Editing a nanobody against IalB

The target is the invasion associated locus B (IalB) protein from Rhodobacterales: MKHLVIGLVWVALSGNWAEAQVSEWGTSGDWHVRIDAAVGNGCYIEKDFESGIRLAFGYLPDLEGGFISAFSADWLERPLDETGNVKFFTSEEKFAGEVEMMVRDGMPGGRAFFNNPAFALEIAKRRSLRVLGPEGGEFEVDLTGSARAIAEMERCQAAQG

The starting binder is a nanobody, numbered sequentially along its chain: QVQLQESGGGLVQAGGSLRLSCAASERTFKISIMGWFRQAPGREREFLAQIFLNDDDTYYAESVKDRTTISRDNAKNTVYLEMNNLNADDTGIYFCAALPVGRIAGPDEFDYWGQGTQVTVSS

Folding the sequences together gives this model.
Amino acid sequence: MKHLVIGLVWVALSGNWAEAQVSEWGTSGDWHVRIDAAVGNGCYIEKDFESGIRLAFGYLPDLEGGFISAFSADWLERPLDETGNVKFFTSEEKFAGEVEMMVRDGMPGGRAFFNNPAFALEIAKRRSLRVLGPEGGEFEVDLTGSARAIAEMERCQAAQG
Amino acid sequence: QVQLQESGGGLVQAGGSLRLSCAASERTFKISIMGWFRQAPGREREFLAQIFLNDDDTYYAESVKDRTTISRDNAKNTVYLEMNNLNADDTGIYFCAALPVGRIAGPDEFDYWGQGTQVTVSS
């Protein structure tokens, strides 16, 4: 009779571990380098700013693209899976597009998908990034240390396959 | 397939205005953004303006924002570019471009492009 073993297997299989699909690769200064198994082991850099914004840049290998994402507990929740218009500004680039509205780790925000991940990573290496979101929401962040963090993220991505 | 057709190009006097149209055929994908670019001979293609088709929000290149308007006709898949106070530096081929729903692109990464229409500004 499979008394205790069956019970343990049922408990282990019933859980949703979507949050456990992100693992730590390492750090570079204030930047984390992490791996998201849910998108094909995409490596990315992530930083929590004093303003309360969590910003990330990286790869989405399953979609053959890259991303920029931003989240904050101070932002209003929006309907999931809606898109919103955003504008991005650096000293070198001005561009716009739709982002997928999301909630991650209890924080509202969005993710911008890029067909060419190299472009998203060049944005990440700028000195600063200003973002104008839906309904006039706006933030600007200092990207100091990001170029070194991207170099570590590239090592991370090379190790994934 | 999305096909984009520009019209309204030609010869314009310096100080004058242009009004270009771009008609889009929606055969394969829903389009979220349409934009206008231009290219002078021997130079890189330059972003001018874009419009979000879901809410008519707009974005302009800094170099032309004071004299440029992008707009559209909601009843038609047609986008317009107006540019005033033209000068010789505005001579070039003007392109319409389109981006599918759910994507962001840098200036050179739009998915669909028209064949272009020549605008020549005479002094």

Every structure and outcome here comes from a model's prediction, not from an experiment.

1. Problem: The binder's CDR3 residue Ile104 packs against target Phe88, Phe95, Gly97, Ala112 and Phe114, and its backbone hydrogen-bonds with that of Phe113. Would changing isoleucine 104 to valine help or hurt the predicted interaction? Solution: Help, and this candidate becomes the baseline. Valine keeps all those contacts, though binder Phe52 stops packing on target Glu98. The shorter branched side chain may fit this hydrophobic patch more comfortably.

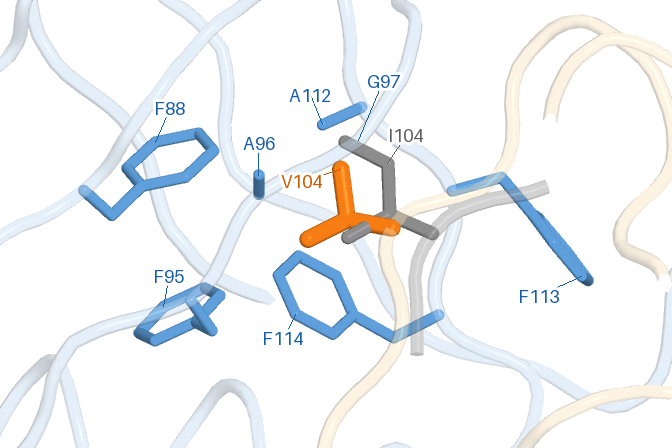
Isoleucine 104 to valine near target Phe88, Phe95 and Phe114, with the old side chain gray, the new one orange and target residues blue. Dashes in these pictures mark polar contacts in a single prediction; the text counts only contacts that most of the models share.

2. Problem: Binder Val104 now occupies that same patch. Does changing valine 104 to phenylalanine do anything to predicted binding? Solution: Yes, it weakens it, so valine stays. The candidate has no reliable placement on the target. Phenylalanine is hydrophobic too, but its ring is probably too bulky here.

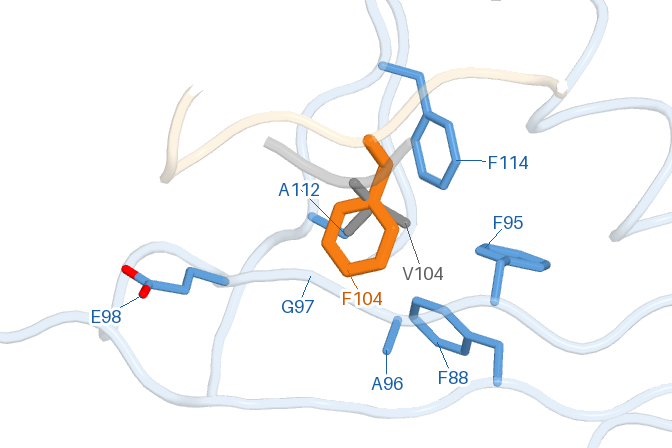
Valine 104 to phenylalanine, with target Phe88, Phe95, Ala112 and Phe114.

3. Problem: In CDR2, binder Asp55 hydrogen-bonds to target Asn85. Does changing aspartate 55 to glycine enhance predicted binding? Solution: No, it greatly reduces it, and the edit is dropped. The model cannot settle on a bound arrangement. Glycine has no side chain to accept a hydrogen bond, and it may also loosen the loop.

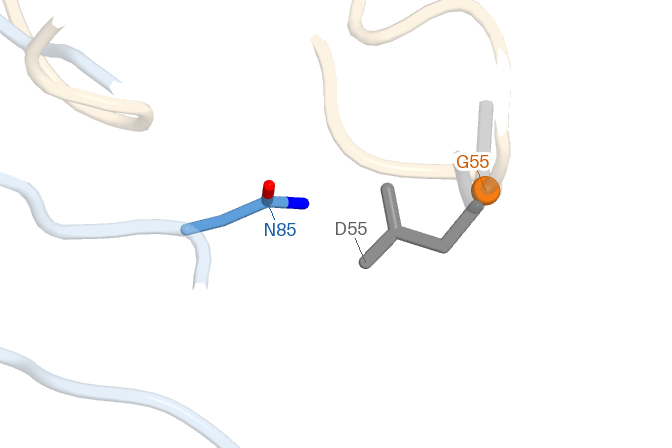
Aspartate 55 to glycine near target Asn85, with the candidate laid onto the earlier pose.

4. Problem: In CDR3, binder Gly106 grazes target Phe119, which lies in a helix, and binder Asp111 hydrogen-bonds to Asn115 in a target loop. After changing glycine 106 to asparagine and aspartate 111 to tyrosine, how well is the binder expected to bind? Solution: Probably far less well, so neither edit is kept. The docking becomes uncertain. Lost backbone freedom at 106 or a lost polar contact at 111 could be responsible.

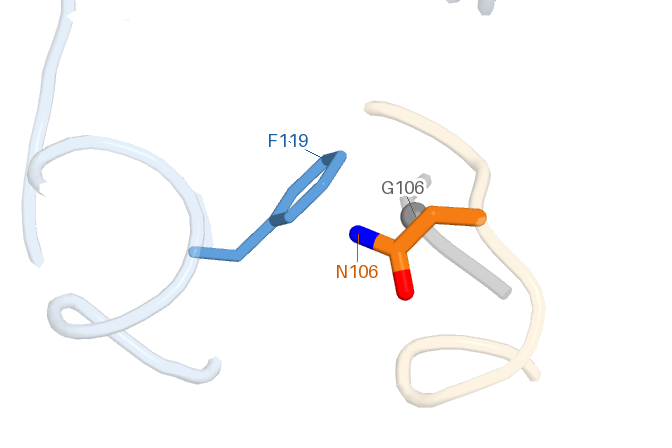
Glycine 106 to asparagine, with target Phe119.

5. Problem: Binder Asp57 forms a salt bridge with target Lys87. Binder Arg103 makes a backbone hydrogen bond with target Glu98, packs on Phe113 and Asn115, and hydrogen-bonds to Asn115. Is the interaction likely to be reinforced by changing aspartate 57 to glycine and arginine 103 to tyrosine? Solution: No, it is predicted to be severely undermined, and the baseline stands. No dependable complex emerges. Glycine cannot form the salt bridge and tyrosine lacks arginine's charge and flexibility, but the two effects cannot be separated.

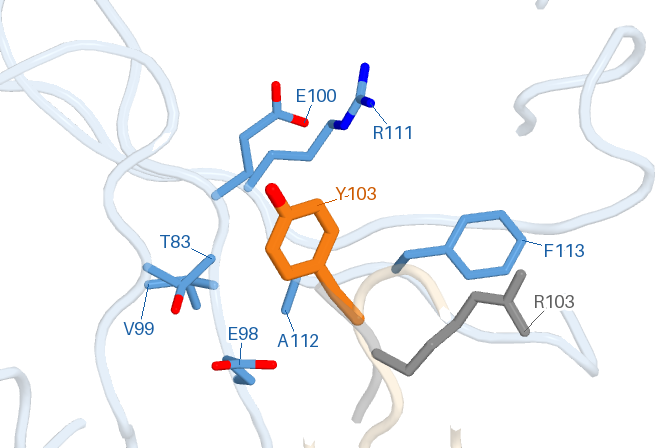
Arginine 103 to tyrosine, with target Glu98, Glu100 and Phe113.

6. Problem: In CDR1, binder Ser32 rests against target Glu98 and hydrogen-bonds to it. Is predicted binding diminished when serine 32 changes to aspartate? Solution: Yes, diminished, so serine remains. The binder's position is left in doubt. A negative charge beside the target's glutamate likely turns a favorable contact into repulsion.

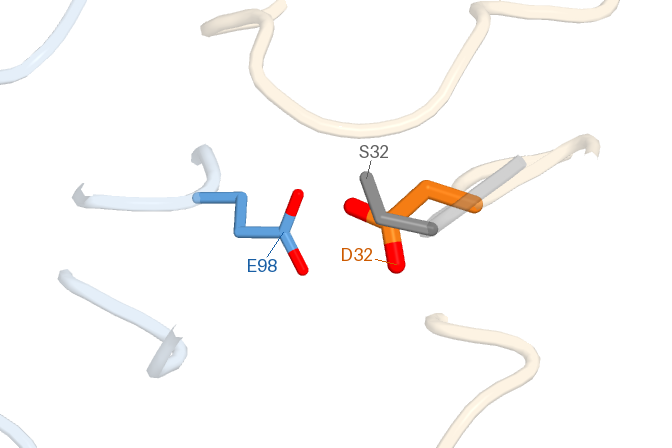
Serine 32 to aspartate, with target Glu98.

7. Problem: Binder Phe52, in CDR2, lies across target Asn85, Ala96 and Gly97, while binder Val101, in CDR3, only brushes target Thr83 and Glu98. Would changing phenylalanine 52 to valine and valine 101 to threonine help or hurt the predicted interaction? Solution: Hurt, and badly, so both edits are discarded. There is no trustworthy pose to inspect. Losing a broad ring over small target residues is a plausible cause, though the more polar threonine may contribute.

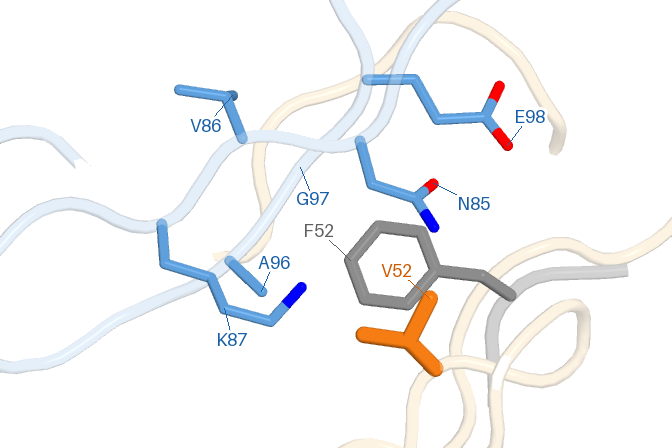
Phenylalanine 52 to valine, with target Asn85, Ala96 and Gly97.

8. Problem: Binder Ser32 hydrogen-bonds to target Glu98, and binder Gly102, in CDR3, lightly touches target Glu98 and Phe113. Does changing serine 32 to tyrosine and glycine 102 to glutamate do anything to predicted binding? Solution: Yes, it weakens it sharply, and the baseline is unchanged. The model finds no convincing fit. Tyrosine may crowd Glu98, or the new glutamate may be repelled by the target's Glu98 and Glu100.

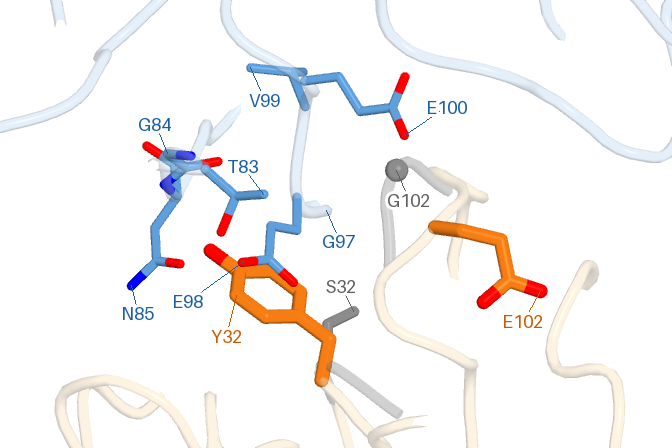
Serine 32 to tyrosine and glycine 102 to glutamate near target Glu98 and Glu100, with the candidate laid onto the earlier pose.

9. Problem: In CDR2, binder Asn54 hydrogen-bonds to target Asn85 and Glu98, and binder Asp57 pairs with target Lys87. Does changing asparagine 54 to aspartate and aspartate 57 to serine enhance predicted binding? Solution: No, it reduces it drastically, and neither edit goes forward. No bound position is well supported. The candidate removes a negative charge beside a lysine and adds one beside a glutamate, and either could be costly.

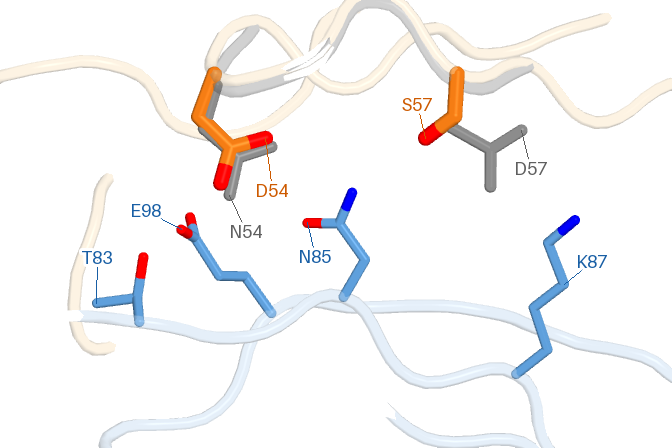
Asparagine 54 to aspartate and aspartate 57 to serine near target Asn85, Lys87 and Glu98, with the candidate laid onto the earlier pose.

10. Problem: Binder Ile33, in CDR1, sits against target Gly97. After changing isoleucine 33 to tyrosine, how well is the binder expected to bind? Solution: Probably less well than before, so the edit is set aside. The modelled complex is unreliable. A long aromatic side chain may not fit where the binder comes so close to the target's strand.

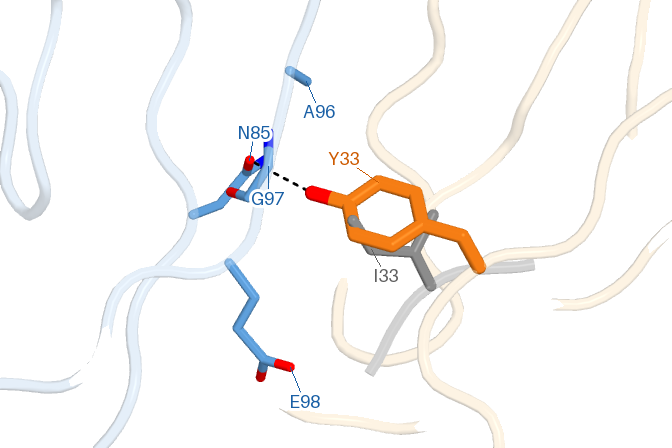
Isoleucine 33 to tyrosine, with target Ala96, Gly97 and Glu98.

11. Problem: Binder Gly102 makes only glancing contact with target Glu98 and Phe113. Is the interaction likely to be reinforced by changing glycine 102 to tyrosine? Solution: No, it is predicted to stay about as it is, and the baseline keeps glycine. Tyrosine reaches target Thr83 and Glu100, while binder Arg103 stops packing on target Asn115. The gain and loss may cancel, or the new polar surface may simply offer the ring little.

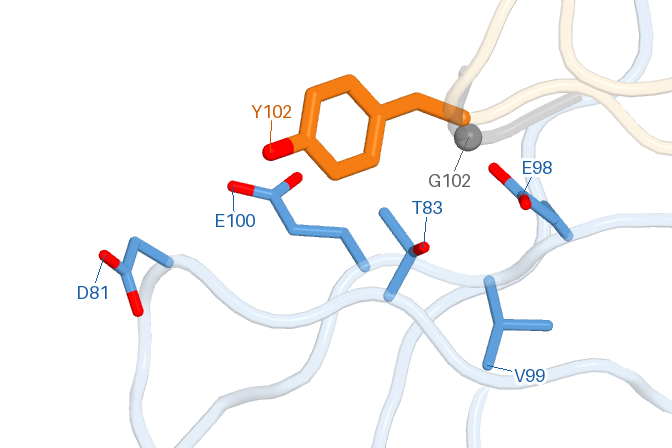
Glycine 102 to tyrosine, with target Thr83, Glu98 and Glu100.

12. Problem: Binder Pro107, in CDR3, packs on target Phe119. Is predicted binding diminished when proline 107 changes to phenylalanine? Solution: No, it is greatly enhanced, and this candidate becomes the baseline. Phe107 lies along target Lys94, Phe95 and Ala96 and forms a backbone hydrogen bond with Lys94. Unlike proline, it has a backbone NH to donate, which may help the loop pair with that strand.

The interface also shifts. Binder Phe52, Tyr59 and Val104 gain packing on target Lys87, Phe89 and Ala96, respectively. Binder Ile33 leaves target Gly97, binder Glu62 loses its salt bridge to target Lys94, and binder Asp111 loses its hydrogen bond to target Asn115.

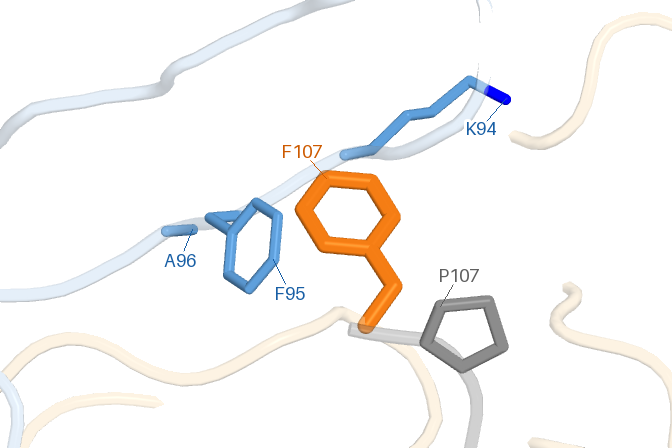
Proline 107 to phenylalanine near target Lys94, Phe95 and Ala96, with the old binder laid onto the new pose.

13. Problem: Binder Arg103 still bonds to the backbone of target Glu98, packs on Phe113 and Asn115, and hydrogen-bonds to Asn115. Would changing arginine 103 to serine help or hurt the predicted interaction? Solution: Hurt, by a wide margin, so arginine stays. Serine keeps the Phe113 contact and a hydrogen bond to Asn115, but the packing on Asn115 and the backbone bond with Glu98 disappear. Arginine's long side chain probably helps hold the loop in place.

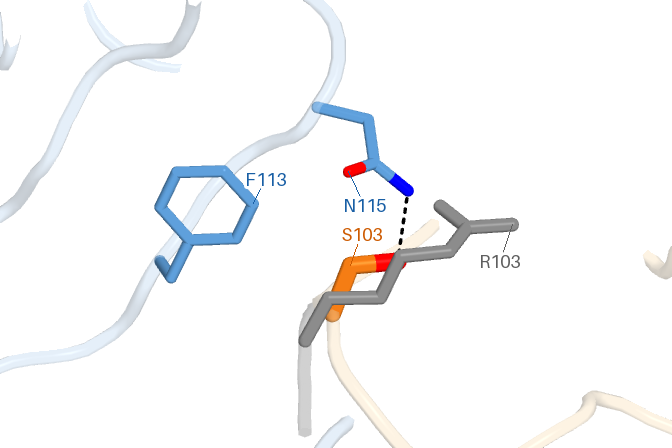
Arginine 103 to serine, with target Phe113 and Asn115.

14. Problem: Binder Phe107 covers target Lys94, Phe95 and Ala96, with a backbone bond to Lys94. Does changing phenylalanine 107 to leucine do anything to predicted binding? Solution: Yes, it weakens it, and phenylalanine is retained. Leucine packs only on Lys94 and loses the backbone bond. Since leucine also has a backbone NH, the broad ring seems to matter for seating the loop.

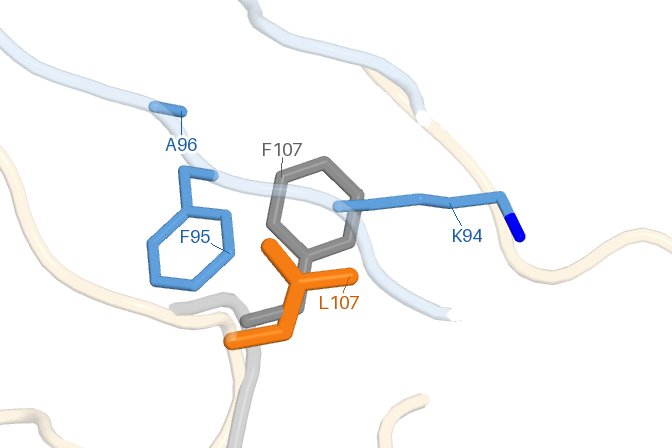
Phenylalanine 107 to leucine, with target Lys94, Phe95 and Ala96.

15. Problem: Binder Ile33 now rests on target Ala96, while binder Asp56, in CDR2, has no consistent contact with the target. Does changing isoleucine 33 to leucine and aspartate 56 to glycine enhance predicted binding? Solution: Yes, it enhances it, and both edits enter the baseline. Leucine keeps the Ala96 contact, glycine makes no steady contact, and binder Phe52 stops packing on target Lys87. These contacts do not explain the gain. Leucine may fit better or glycine may relax the loop, but neither is tested alone.

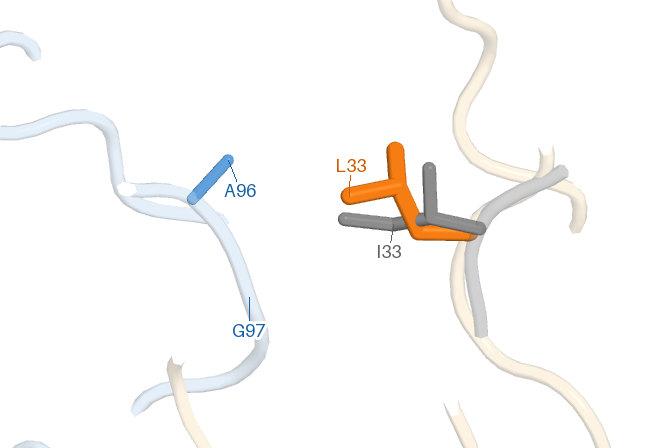
Isoleucine 33 to leucine, with target Ala96 and Gly97.

16. Problem: Binder Val104 nestles among target Phe88, Phe95, Ala96, Gly97, Ala112 and Phe114, and bonds to the backbone of Phe113. After changing valine 104 to glutamate, how well is the binder expected to bind? Solution: Probably far less well, so valine stays. The model no longer places the binder with confidence. Burying a charge among nonpolar residues would cost it its surrounding water with little in return.

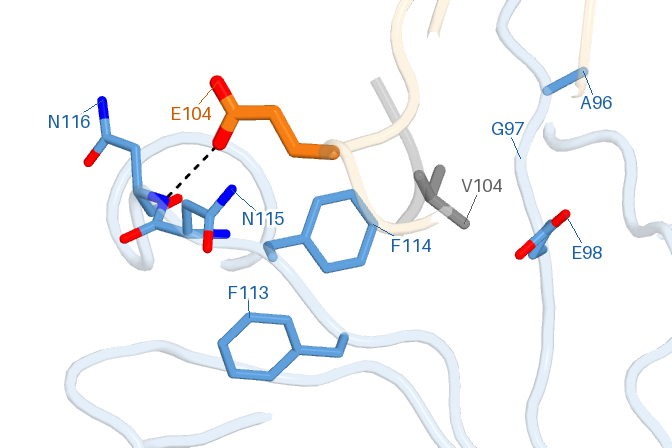
Valine 104 to glutamate, with target Gly97, Glu98, Phe113 and Phe114.

17. Problem: In the current baseline, the backbone of binder Gly102 hydrogen-bonds to target Glu98. Is the interaction likely to be reinforced by changing glycine 102 to methionine? Solution: No, it is predicted to be heavily undermined, and the edit is dropped. Methionine keeps that bond and packs on target Thr83, Val99 and Glu100, while binder Tyr59 loses its packing on target Lys87. The contacts do not readily explain so large a drop. Tyrosine is tolerated here on an earlier baseline, so size alone is a doubtful explanation.

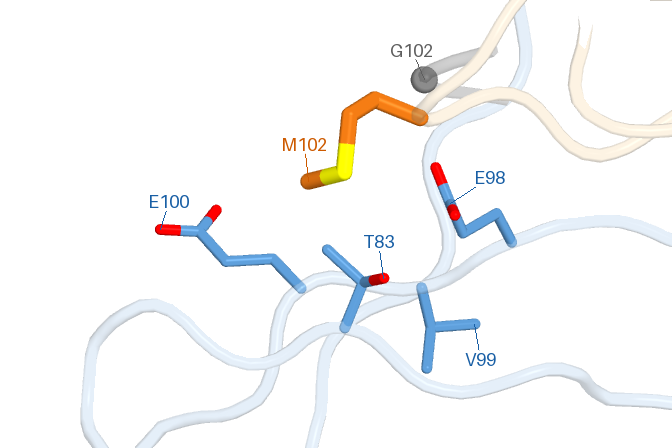
Glycine 102 to methionine, with target Thr83, Glu98, Val99 and Glu100.

The best design is candidate 15, which carries isoleucine 33 to leucine, aspartate 56 to glycine, isoleucine 104 to valine and proline 107 to phenylalanine. It has a confidently modelled interface and is predicted to bind far better than the starting nanobody.

Its sequence is: QVQLQESGGGLVQAGGSLRLSCAASERTFKISLMGWFRQAPGREREFLAQIFLNDGDTYYAESVKDRTTISRDNAKNTVYLEMNNLNADDTGIYFCAALPVGRVAGFDEFDYWGQGTQVTVSS

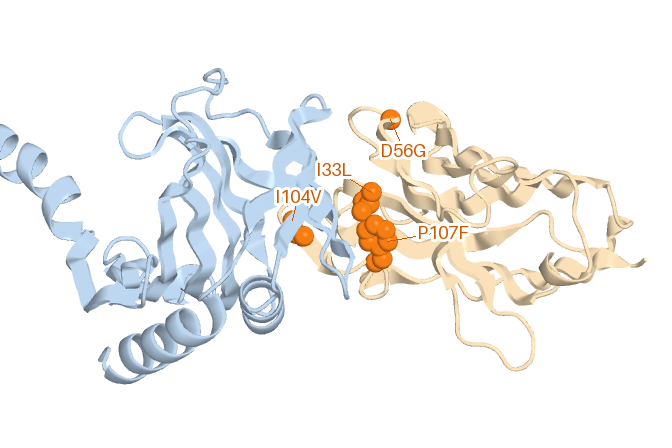
The final complex, with the target pale blue, the binder pale orange and the side chains that differ from the start as orange spheres.

Against this target, the predictions favor a CDR3 that lies along exposed strands. Binder Arg103, Val104, Ala105 and Phe107 make backbone hydrogen bonds with target Glu98, Phe113, Ala96 and Lys94, respectively. Position 104 does best with a small, branched hydrophobic side chain among target Phe88, Phe95 and Phe114. Position 107 favors an aromatic ring over target Lys94 to Ala96, and position 103 favors arginine against target Phe113 and Asn115.

Around this core, the favored binder has serine at 32 beside target Glu98, an aliphatic residue at 33 on target Ala96, and aspartate at 55 bonded to target Asn85. It also keeps Phe52 over target Ala96 and Gly97, Asn54 bonded to target Asn85, and Asp57 paired with target Lys87, although these are only edited in combination. Binder Tyr59 and Glu109, never edited, add packing on target Phe89 and Phe119, respectively.

The predictions disfavor a ring or a negative charge at binder position 104, tyrosine at 33, and an added acid near target Glu98. They also disfavor trimming Asp55, Arg103 or Phe107. No replacement tried at 102 improves on glycine, even when it touches more of the target.